Mutating a minibinder against a pyridoxamine 5'-phosphate oxidase family protein

The target was a pyridoxamine 5'-phosphate oxidase family protein from Actinomycetes, possibly a single domain of it. The site lay mostly on beta strands, with helices and loops at its margins.

Target sequence: MRHLATLTTLNTNGSPHVVPVGFTFDQPTLTARVITSGGSVKARNAAREGARAALCQVDGARWLTLSGQIRVLTDTEAVADAENRYARRYRIPKVNPQRVVLIMDVVKMMGRSA

Starting binder: QLSIADRFVEWAMSRLGAGPEVDEEEDEEESEEDEEIAASLAGAVSEEGEVELDAKQLRYLLRRLRRRLRRQ

Predicted complex (target, then binder):
């Protein structure tokens, strides 16, 4: 079963922006990727210098949260790589010329599995 | 016996669809830093069973997970 997560980013005034997203996680680099349109609020929030974010996935009584700094990648190779990772976990995404990648460098992981 | 933190990381990797890759890359021997990290794991689990790991603790537990899965 493919579960979405919530992505929390911070608006300019520090308030939270929270939306459901698909994401992928790369164990070797401890990075998480979200593909989205470049003009979206989450992408604009992620583009600010020093931006931080969190991804929370709930599965009944069990849950995990990844948190860290987030940034935007716009180059063709990074977007294609993220699209391939997304397709392996979810489905082939529709063509979107405005697509960017939000990439989180994970510095903390918390949750509960029991 | 696996610790609460070990079980959490194993479940989390499965949930994330990022199960450990089966590489033949040799794991490094435990270092003095690894001993310090392992000692810190007692404080990573709350009384309610919630786990909170920084990047060093997470990398350490992932190395332990990879070793276990190699032994299948």
């Amino acid at each position: 079963m493919r579960h979405l997560a919530t992505l929390t980013t911070l608006n300019t005034n520090g308030s939270p922006h929270v939306v459901p997203v698909g994401f992928t996680f790369d164990q070797p680099t401890l990075t998480a990727r979200v593909i989205t349109s470049g003009g979206s609020v989450k992408a604009r929030n992620a583009a600010r210098e020093g931006a931080r974010a969190a991804l929370c996935q709930v599965d009944g009584a069990r849950w995990l949260t990844l948190s860290g700094q987030i940034r935007v990648l716009t180059d063709t190779e990074a977007v294609a790589d993220a699209e391939n990772r997304y397709a392996r976990r979810y489905r082939i995404p529709k063509v979107n010329p405005q697509r960017v990648v939000l990439i989180m460098d994970v510095v903390k992981m918390m949750g509960r599995s029991a | 016996q696996l610790s609460i933190a070990d079980r959490f990381v194993e479940w989390a990797m499965s949930r994330l669809g990022a199960g450990p890759e089966v590489d033949e890359e040799e794991d490094e021997e435990e270092s003095e830093e690894d001993e310090e990290i392992a000692a810190s794991l007692a404080g990573a689990v709350s009384e309610e069973g919630e786990v909170e790991l920084d990047a060093k603790q997470l990398r350490y537990l992932l190395r332990r997970l990879r070793r276990r899965l190699r032994r299948q």

The 72-residue binder laid helix 1 across target Phe23, Phe25 and Leu64, paired a short strand with target Val107 to Gly111, and rested helix 3 on target Gln27 and Leu30. All structures were predicted, and the binding outcomes were computed from their interfaces rather than measured. Each variant carried binder mutations and was compared with the reference, the best design up to that point.

Predicted binding under V51N and L53Y was impaired. Both strand positions kept their backbone hydrogen bonds, to target Gly111 and Met109 respectively, and Asn51 added another to Gly111. However, binder Phe8 lost target Leu64, suggesting that the new side chains disturbed the neighboring helix.

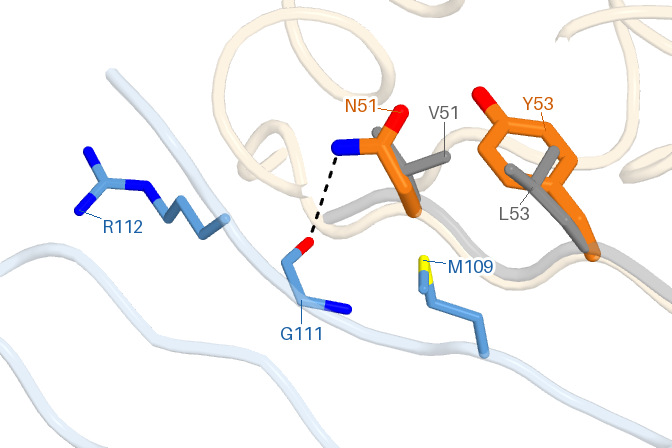
V51N and L53Y near target Met109, Gly111 and Arg112, with old side chains gray, new ones orange and target residues blue. In every panel, a dashed line is a polar contact in that particular model; the discussion ignores those that don't recur across predictions.

The L16Y and E48Q variant underperformed the reference in predicted binding. Leu16, on helix 1, had packed against target Phe23, Phe25 and Leu64. Tyr16 gave up Phe25 while reaching target Arg89 and hydrogen-bonding to Gln57, possibly a poor trade for hydrophobic packing. Loop position 48 only grazed target Arg112 in either form.

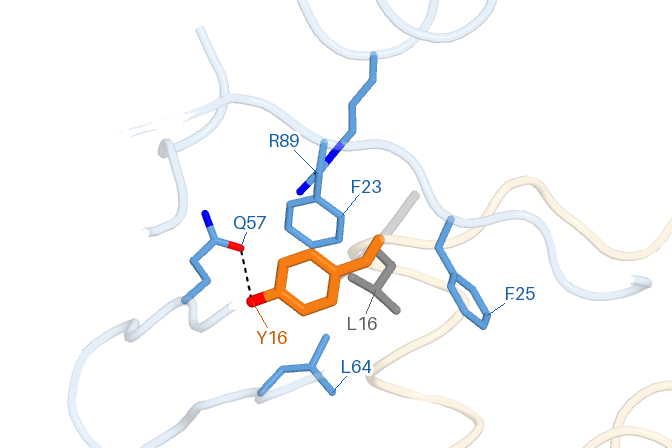
L16Y with target Phe23, Phe25, Gln57, Leu64 and Arg89.

For F8Y and L58Y, the model gave impaired binding. Phe8, on helix 1, had lain against target Leu64 and Met109 to Arg112. Tyr8 hydrogen-bonded to the target's Met110 backbone but left Leu64 and Met109. Tyr58, on helix 3, kept its packing and bonded to target Gln27. The new polar contacts apparently did not repay the lost nonpolar ones.

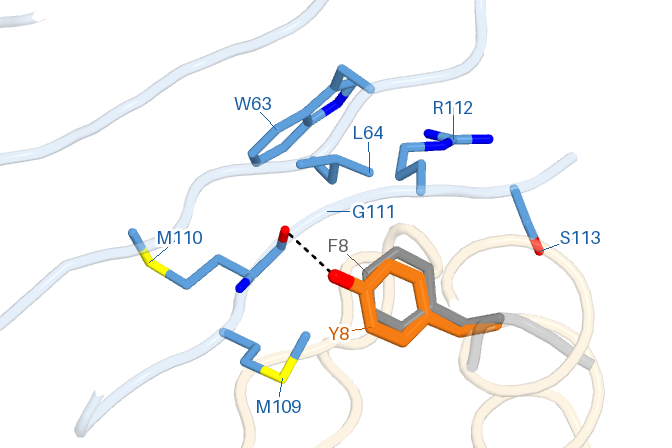
F8Y with target Leu64 and Met109 to Ser113.

The binder with S14R and R15S was a stronger predicted hit and became the reference. On helix 1, Arg15 had contacted target His3, Gln57 and Leu64 and formed a salt bridge with Asp59. Ser15 instead hydrogen-bonded to target Gln57, keeping the backbone bond to Arg89. A small polar residue may fit here with less strain. Position 14 made no steady contact, though its contribution could not be separated.

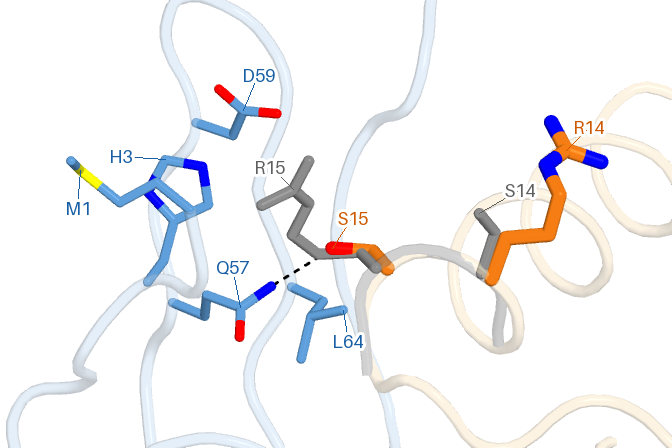
R15S and S14R with target His3, Gln57, Asp59 and Leu64.

With W11F and L53K, predicted binding worsened sharply, and the binder could not be placed reliably. Trp11, on helix 1, had covered target Arg62, Trp63, Leu64 and Ser113, while Leu53 paired with target Met109. The smaller ring, the new charge on the strand, or both could have been responsible.

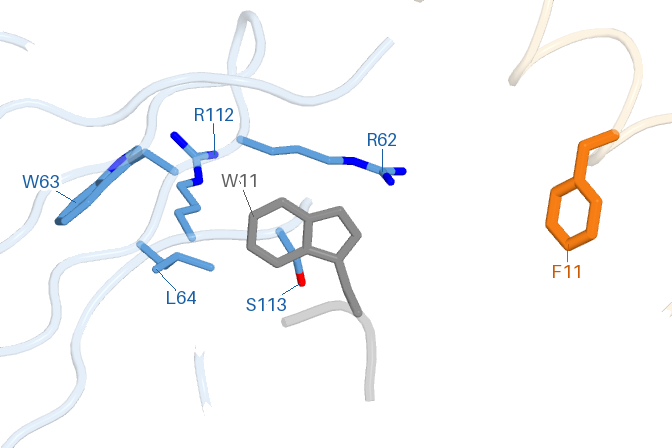
W11F laid onto the earlier pose, with target Arg62, Trp63 and Leu64.

Modelled binding under F8K and L16I was severely impaired. Ile16 kept leucine's packing partners, but Lys8 lost all of phenylalanine's and only hydrogen-bonded to target Ser113. A flexible, charged side chain probably could not replace a flat ring on this patch.

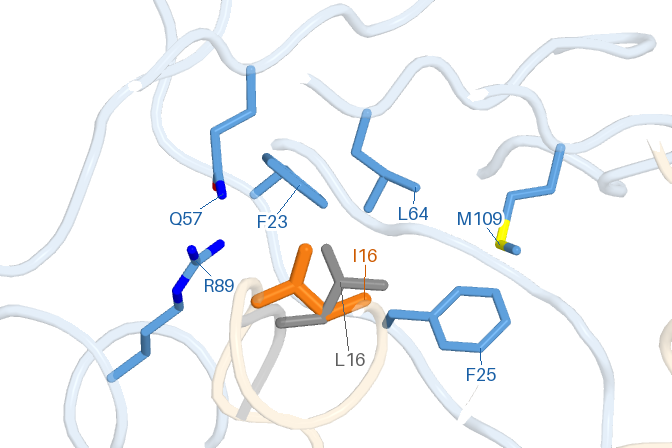
L16I with target Phe23, Phe25 and Leu64.

The D27S and L62I variant outperformed the reference in predicted binding and replaced it. Binder loop position 27 had no steady target contact, and Ile62, on helix 3, packed against target Gln27 as leucine had. Binder Ala18 lost its backbone bond to that glutamine. These contacts did not explain the gain.

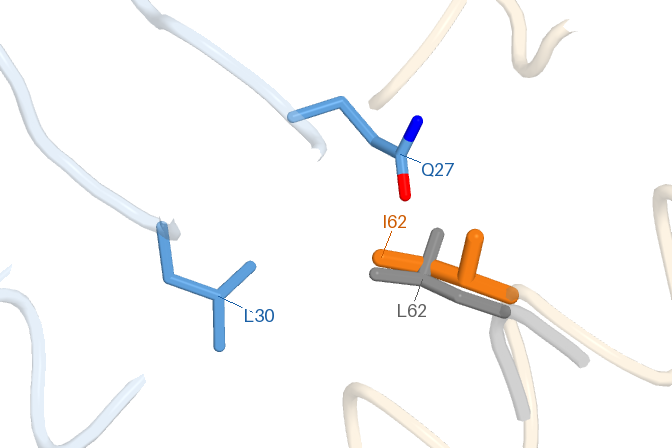
L62I with target Gln27 and Leu30.

The prediction for A12F and R66A was impaired binding. Ala12, on helix 1, had only brushed target Leu64 and Met109, whereas Phe12 packed against both, plus Phe25 and Leu66. Yet binder Met13, Leu16 and Ile62 each lost a contact, as though the ring had wedged them away. Ala66, on helix 3, dropped a marginal contact with target Gln27.

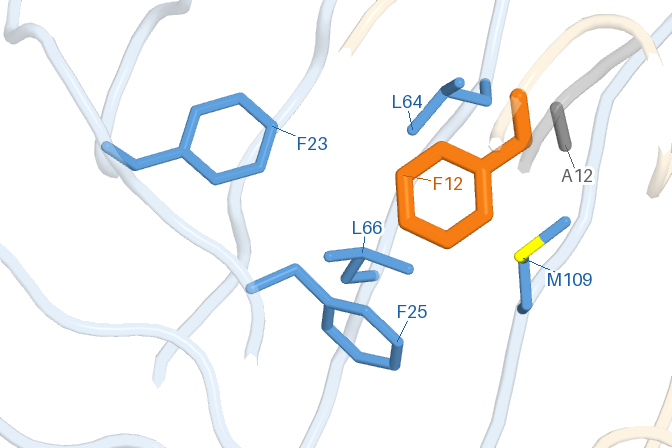
A12F with target Phe25, Leu64, Leu66 and Met109.

The binder with A12P and L58Q was a far weaker predicted hit, with no dependable bound arrangement. Proline may have disrupted helix 1, and polar glutamine may have suited target Leu30 and Met109 poorly, where Leu58 had packed.

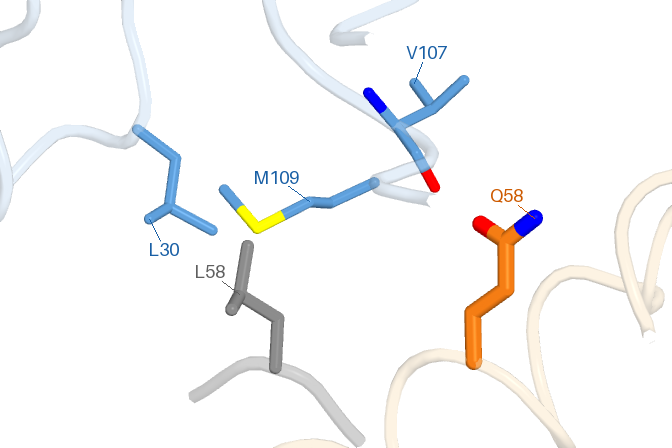
L58Q laid onto the earlier pose, with target Leu30, Val107 and Met109.

With W11F and R14S, computed binding worsened. Phe11 retained target Arg62, Trp63 and Ser113 but missed Leu64, suggesting that tryptophan's larger ring was needed to span them all. Position 14 again had no steady contact.

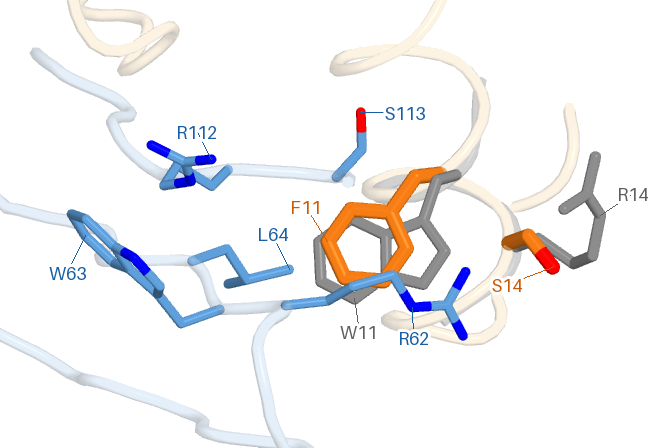
W11F and R14S with target Arg62, Trp63, Leu64 and Ser113.

Predicted binding under S15G and L16F was impaired. Gly15 kept the backbone bond to target Arg89 but had no hydroxyl for Gln57, and glycine can also loosen a helix. Phe16 reached the same target residues as leucine, so its bulk brought no new partner.

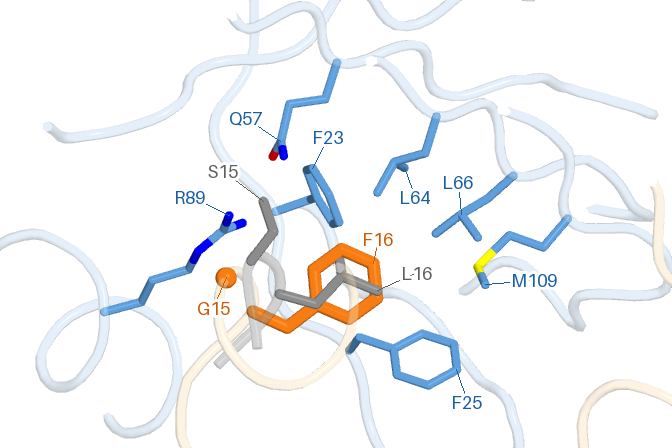
L16F and S15G with target Phe23, Phe25, Gln57, Leu64 and Arg89.

The V51Q and D54H variant fell far below the reference in predicted binding. On the strand, Gln51 kept its backbone bond to target Gly111, while His54 packed against target Lys108 where aspartate had grazed Val107. The contacts left so large a drop unexplained, though losing valine's strand preference or an acid near lysine might have mattered.

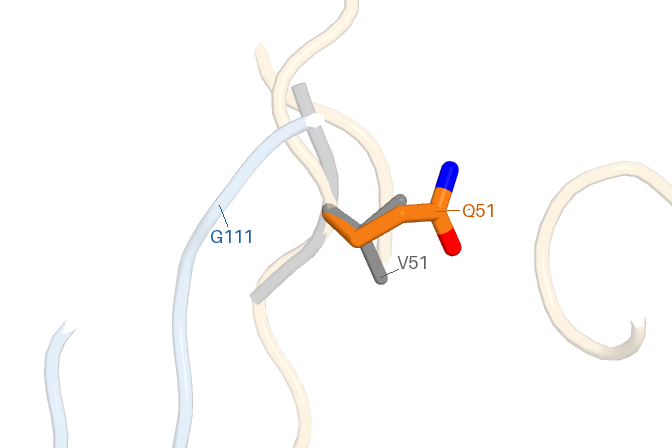
V51Q with target Gly111.

For F8R and R59K, the model gave severely impaired binding and no trustworthy placement. Arg59, on helix 3, had packed against target Leu30, and lysine preserved its charge. The likelier cause was exchanging the Phe8 ring for a positive charge beside target Arg112.

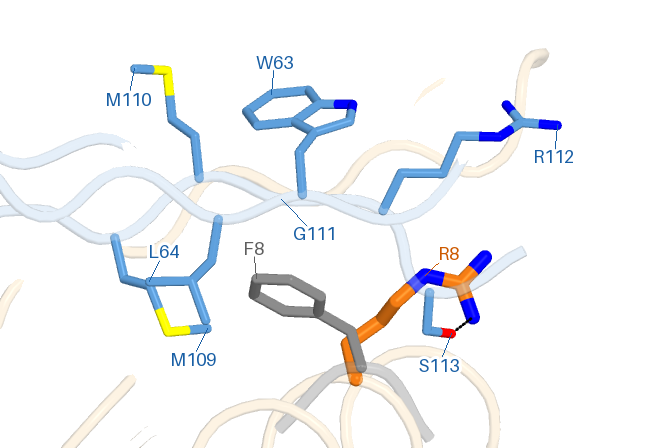
F8R laid onto the earlier pose, with target Leu64 and Met109 to Arg112.

The binder with F8K and E50I was a much weaker predicted hit. In the loop, Ile50 kept glutamate's contact with target Trp63 and added Arg112. Lys8 again held only target Ser113, and binder Trp11 lost target Trp63, repeating the rearrangement seen with the earlier F8K variant.

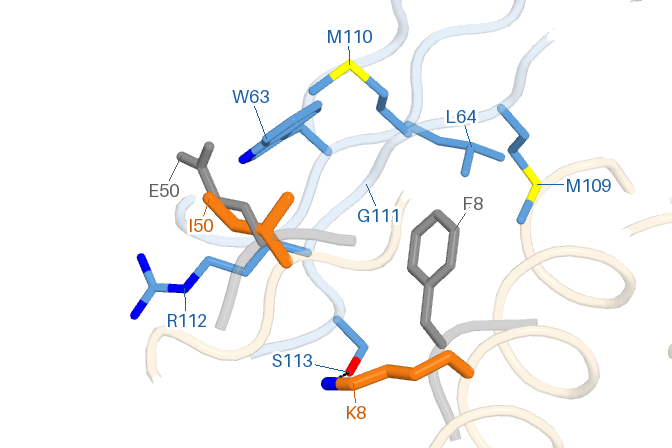
F8K and E50I with target Trp63, Leu64, Arg112 and Ser113.

With G49Y and E52D, modelled binding worsened. Loop position 49 still only skimmed target Gly111 and Arg112. On the strand, Asp52 kept glutamate's packing against target Met110 and salt bridge to Lys108. The contacts offered no explanation, although the loop may have needed glycine's flexibility.

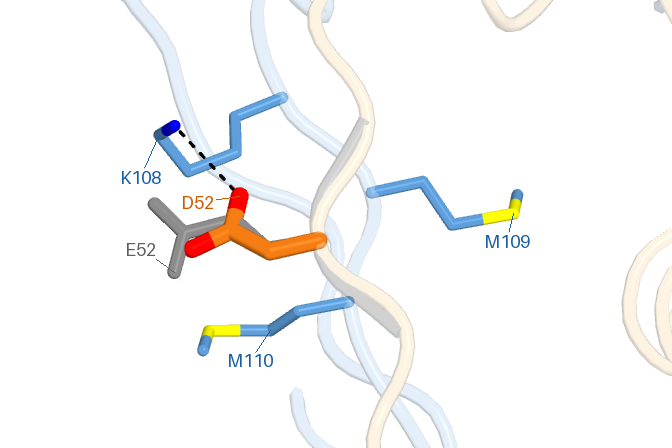
E52D with target Lys108, Met109 and Met110.

Predicted binding under G19M and E28D was improved, and this variant became the reference. Neither loop position made steady target contact before or after, so any benefit was presumably indirect, perhaps through the binder's own conformation.

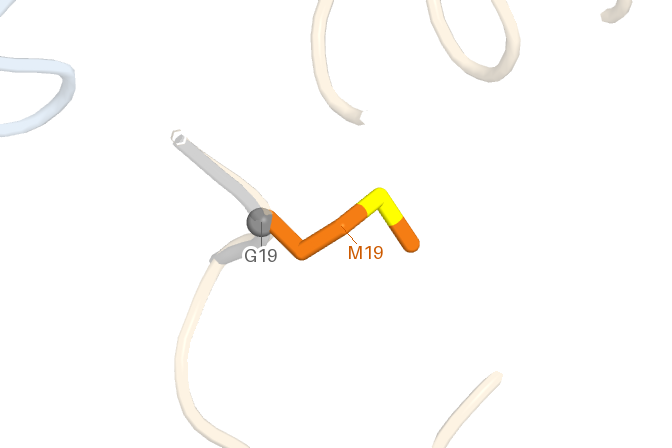
G19M, with no target residue close enough to draw.

The F8K and S15I variant greatly underperformed the reference in predicted binding. Ile15 exchanged serine's hydrogen bond to target Gln57 for packing against Leu64. Lys8 once more reached only target Ser113. Large predicted losses with different partner mutations pointed to F8K as the shared cause.

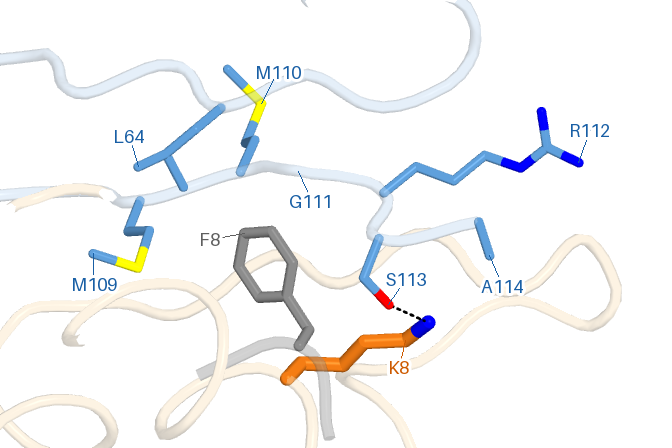
F8K with target Leu64 and Met109 to Ser113.

The prediction for L16V and P20S was impaired binding. Val16 still touched target Phe23, Phe25 and Leu64, though its shorter, branched side chain may have fitted less well. Loop position 20 stayed at the fringe of target Gln27, and binder Met13 lost its packing there.

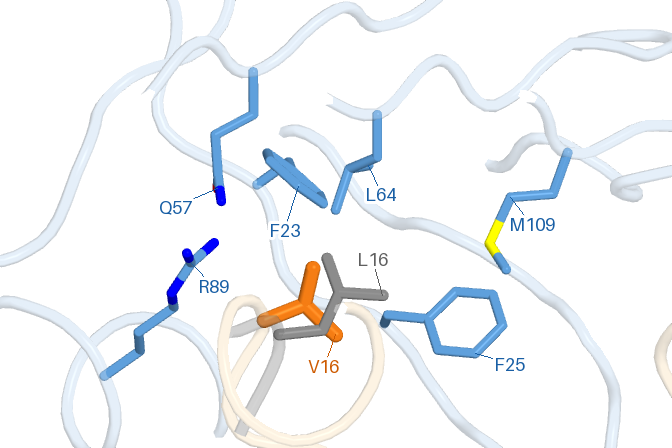
L16V with target Phe23, Phe25 and Leu64.

The binder with V51Q and L53F was a weaker predicted hit. The strand pairing survived, but binder Phe8 lost target Leu64 and Met110, and binder Met13 lost target Met109. As with L53Y, a ring at position 53 may have crowded helix 1.

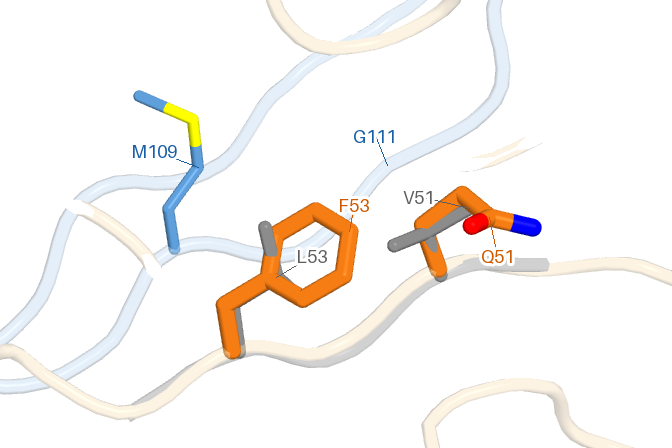
V51Q and L53F with target Met109 and Gly111.

The best design overall was the G19M and E28D variant, which also carried S14R, R15S, D27S and L62I. Its predicted binding was far better than that of the starting binder, and its interface was modelled with confidence.

Final binder: QLSIADRFVEWAMRSLGAMPEVDEEESDEESEEDEEIAASLAGAVSEEGEVELDAKQLRYLIRRLRRRLRRQ

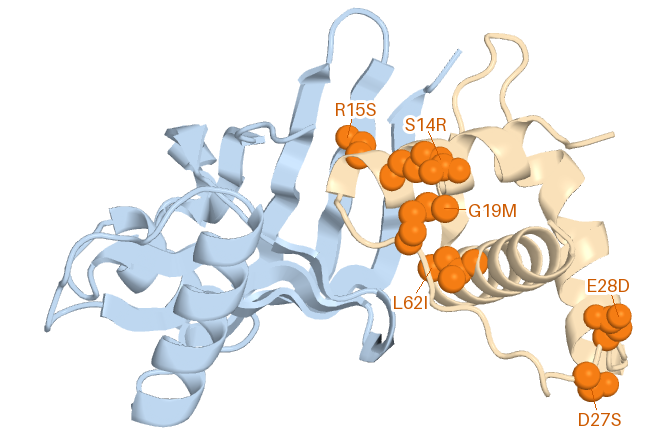
The final complex, with the target pale blue, the binder pale orange and side chains that differ from the start as orange spheres.

Since every mutation came paired with another, preferences at single positions remained inferences. On helix 1, the predictions favored Phe8 against target Leu64 and Met109 to Arg112, the broad Trp11 ring across target Arg62 to Leu64, and Leu16 against target Phe23, Phe25 and Leu64. Between them, they favored a small Ala12, Met13 against target Phe25 and Met109, and a small polar Ser15 bonding to target Gln57.

The favored strand paired its backbone with the target's, using aliphatic Val51 and Leu53, with acidic Glu52 facing target Lys108. Helix 3 supplied aliphatic Leu58 against target Leu30 and Met109, and Ile62 against target Gln27. The predictions argued most consistently against a positive charge at binder position 8. They also disfavored proline or bulk at position 12, a smaller ring at 11, polar residues at 51 and 58, rings or charge at 53, and trading hydrophobic packing for extra hydrogen bonds.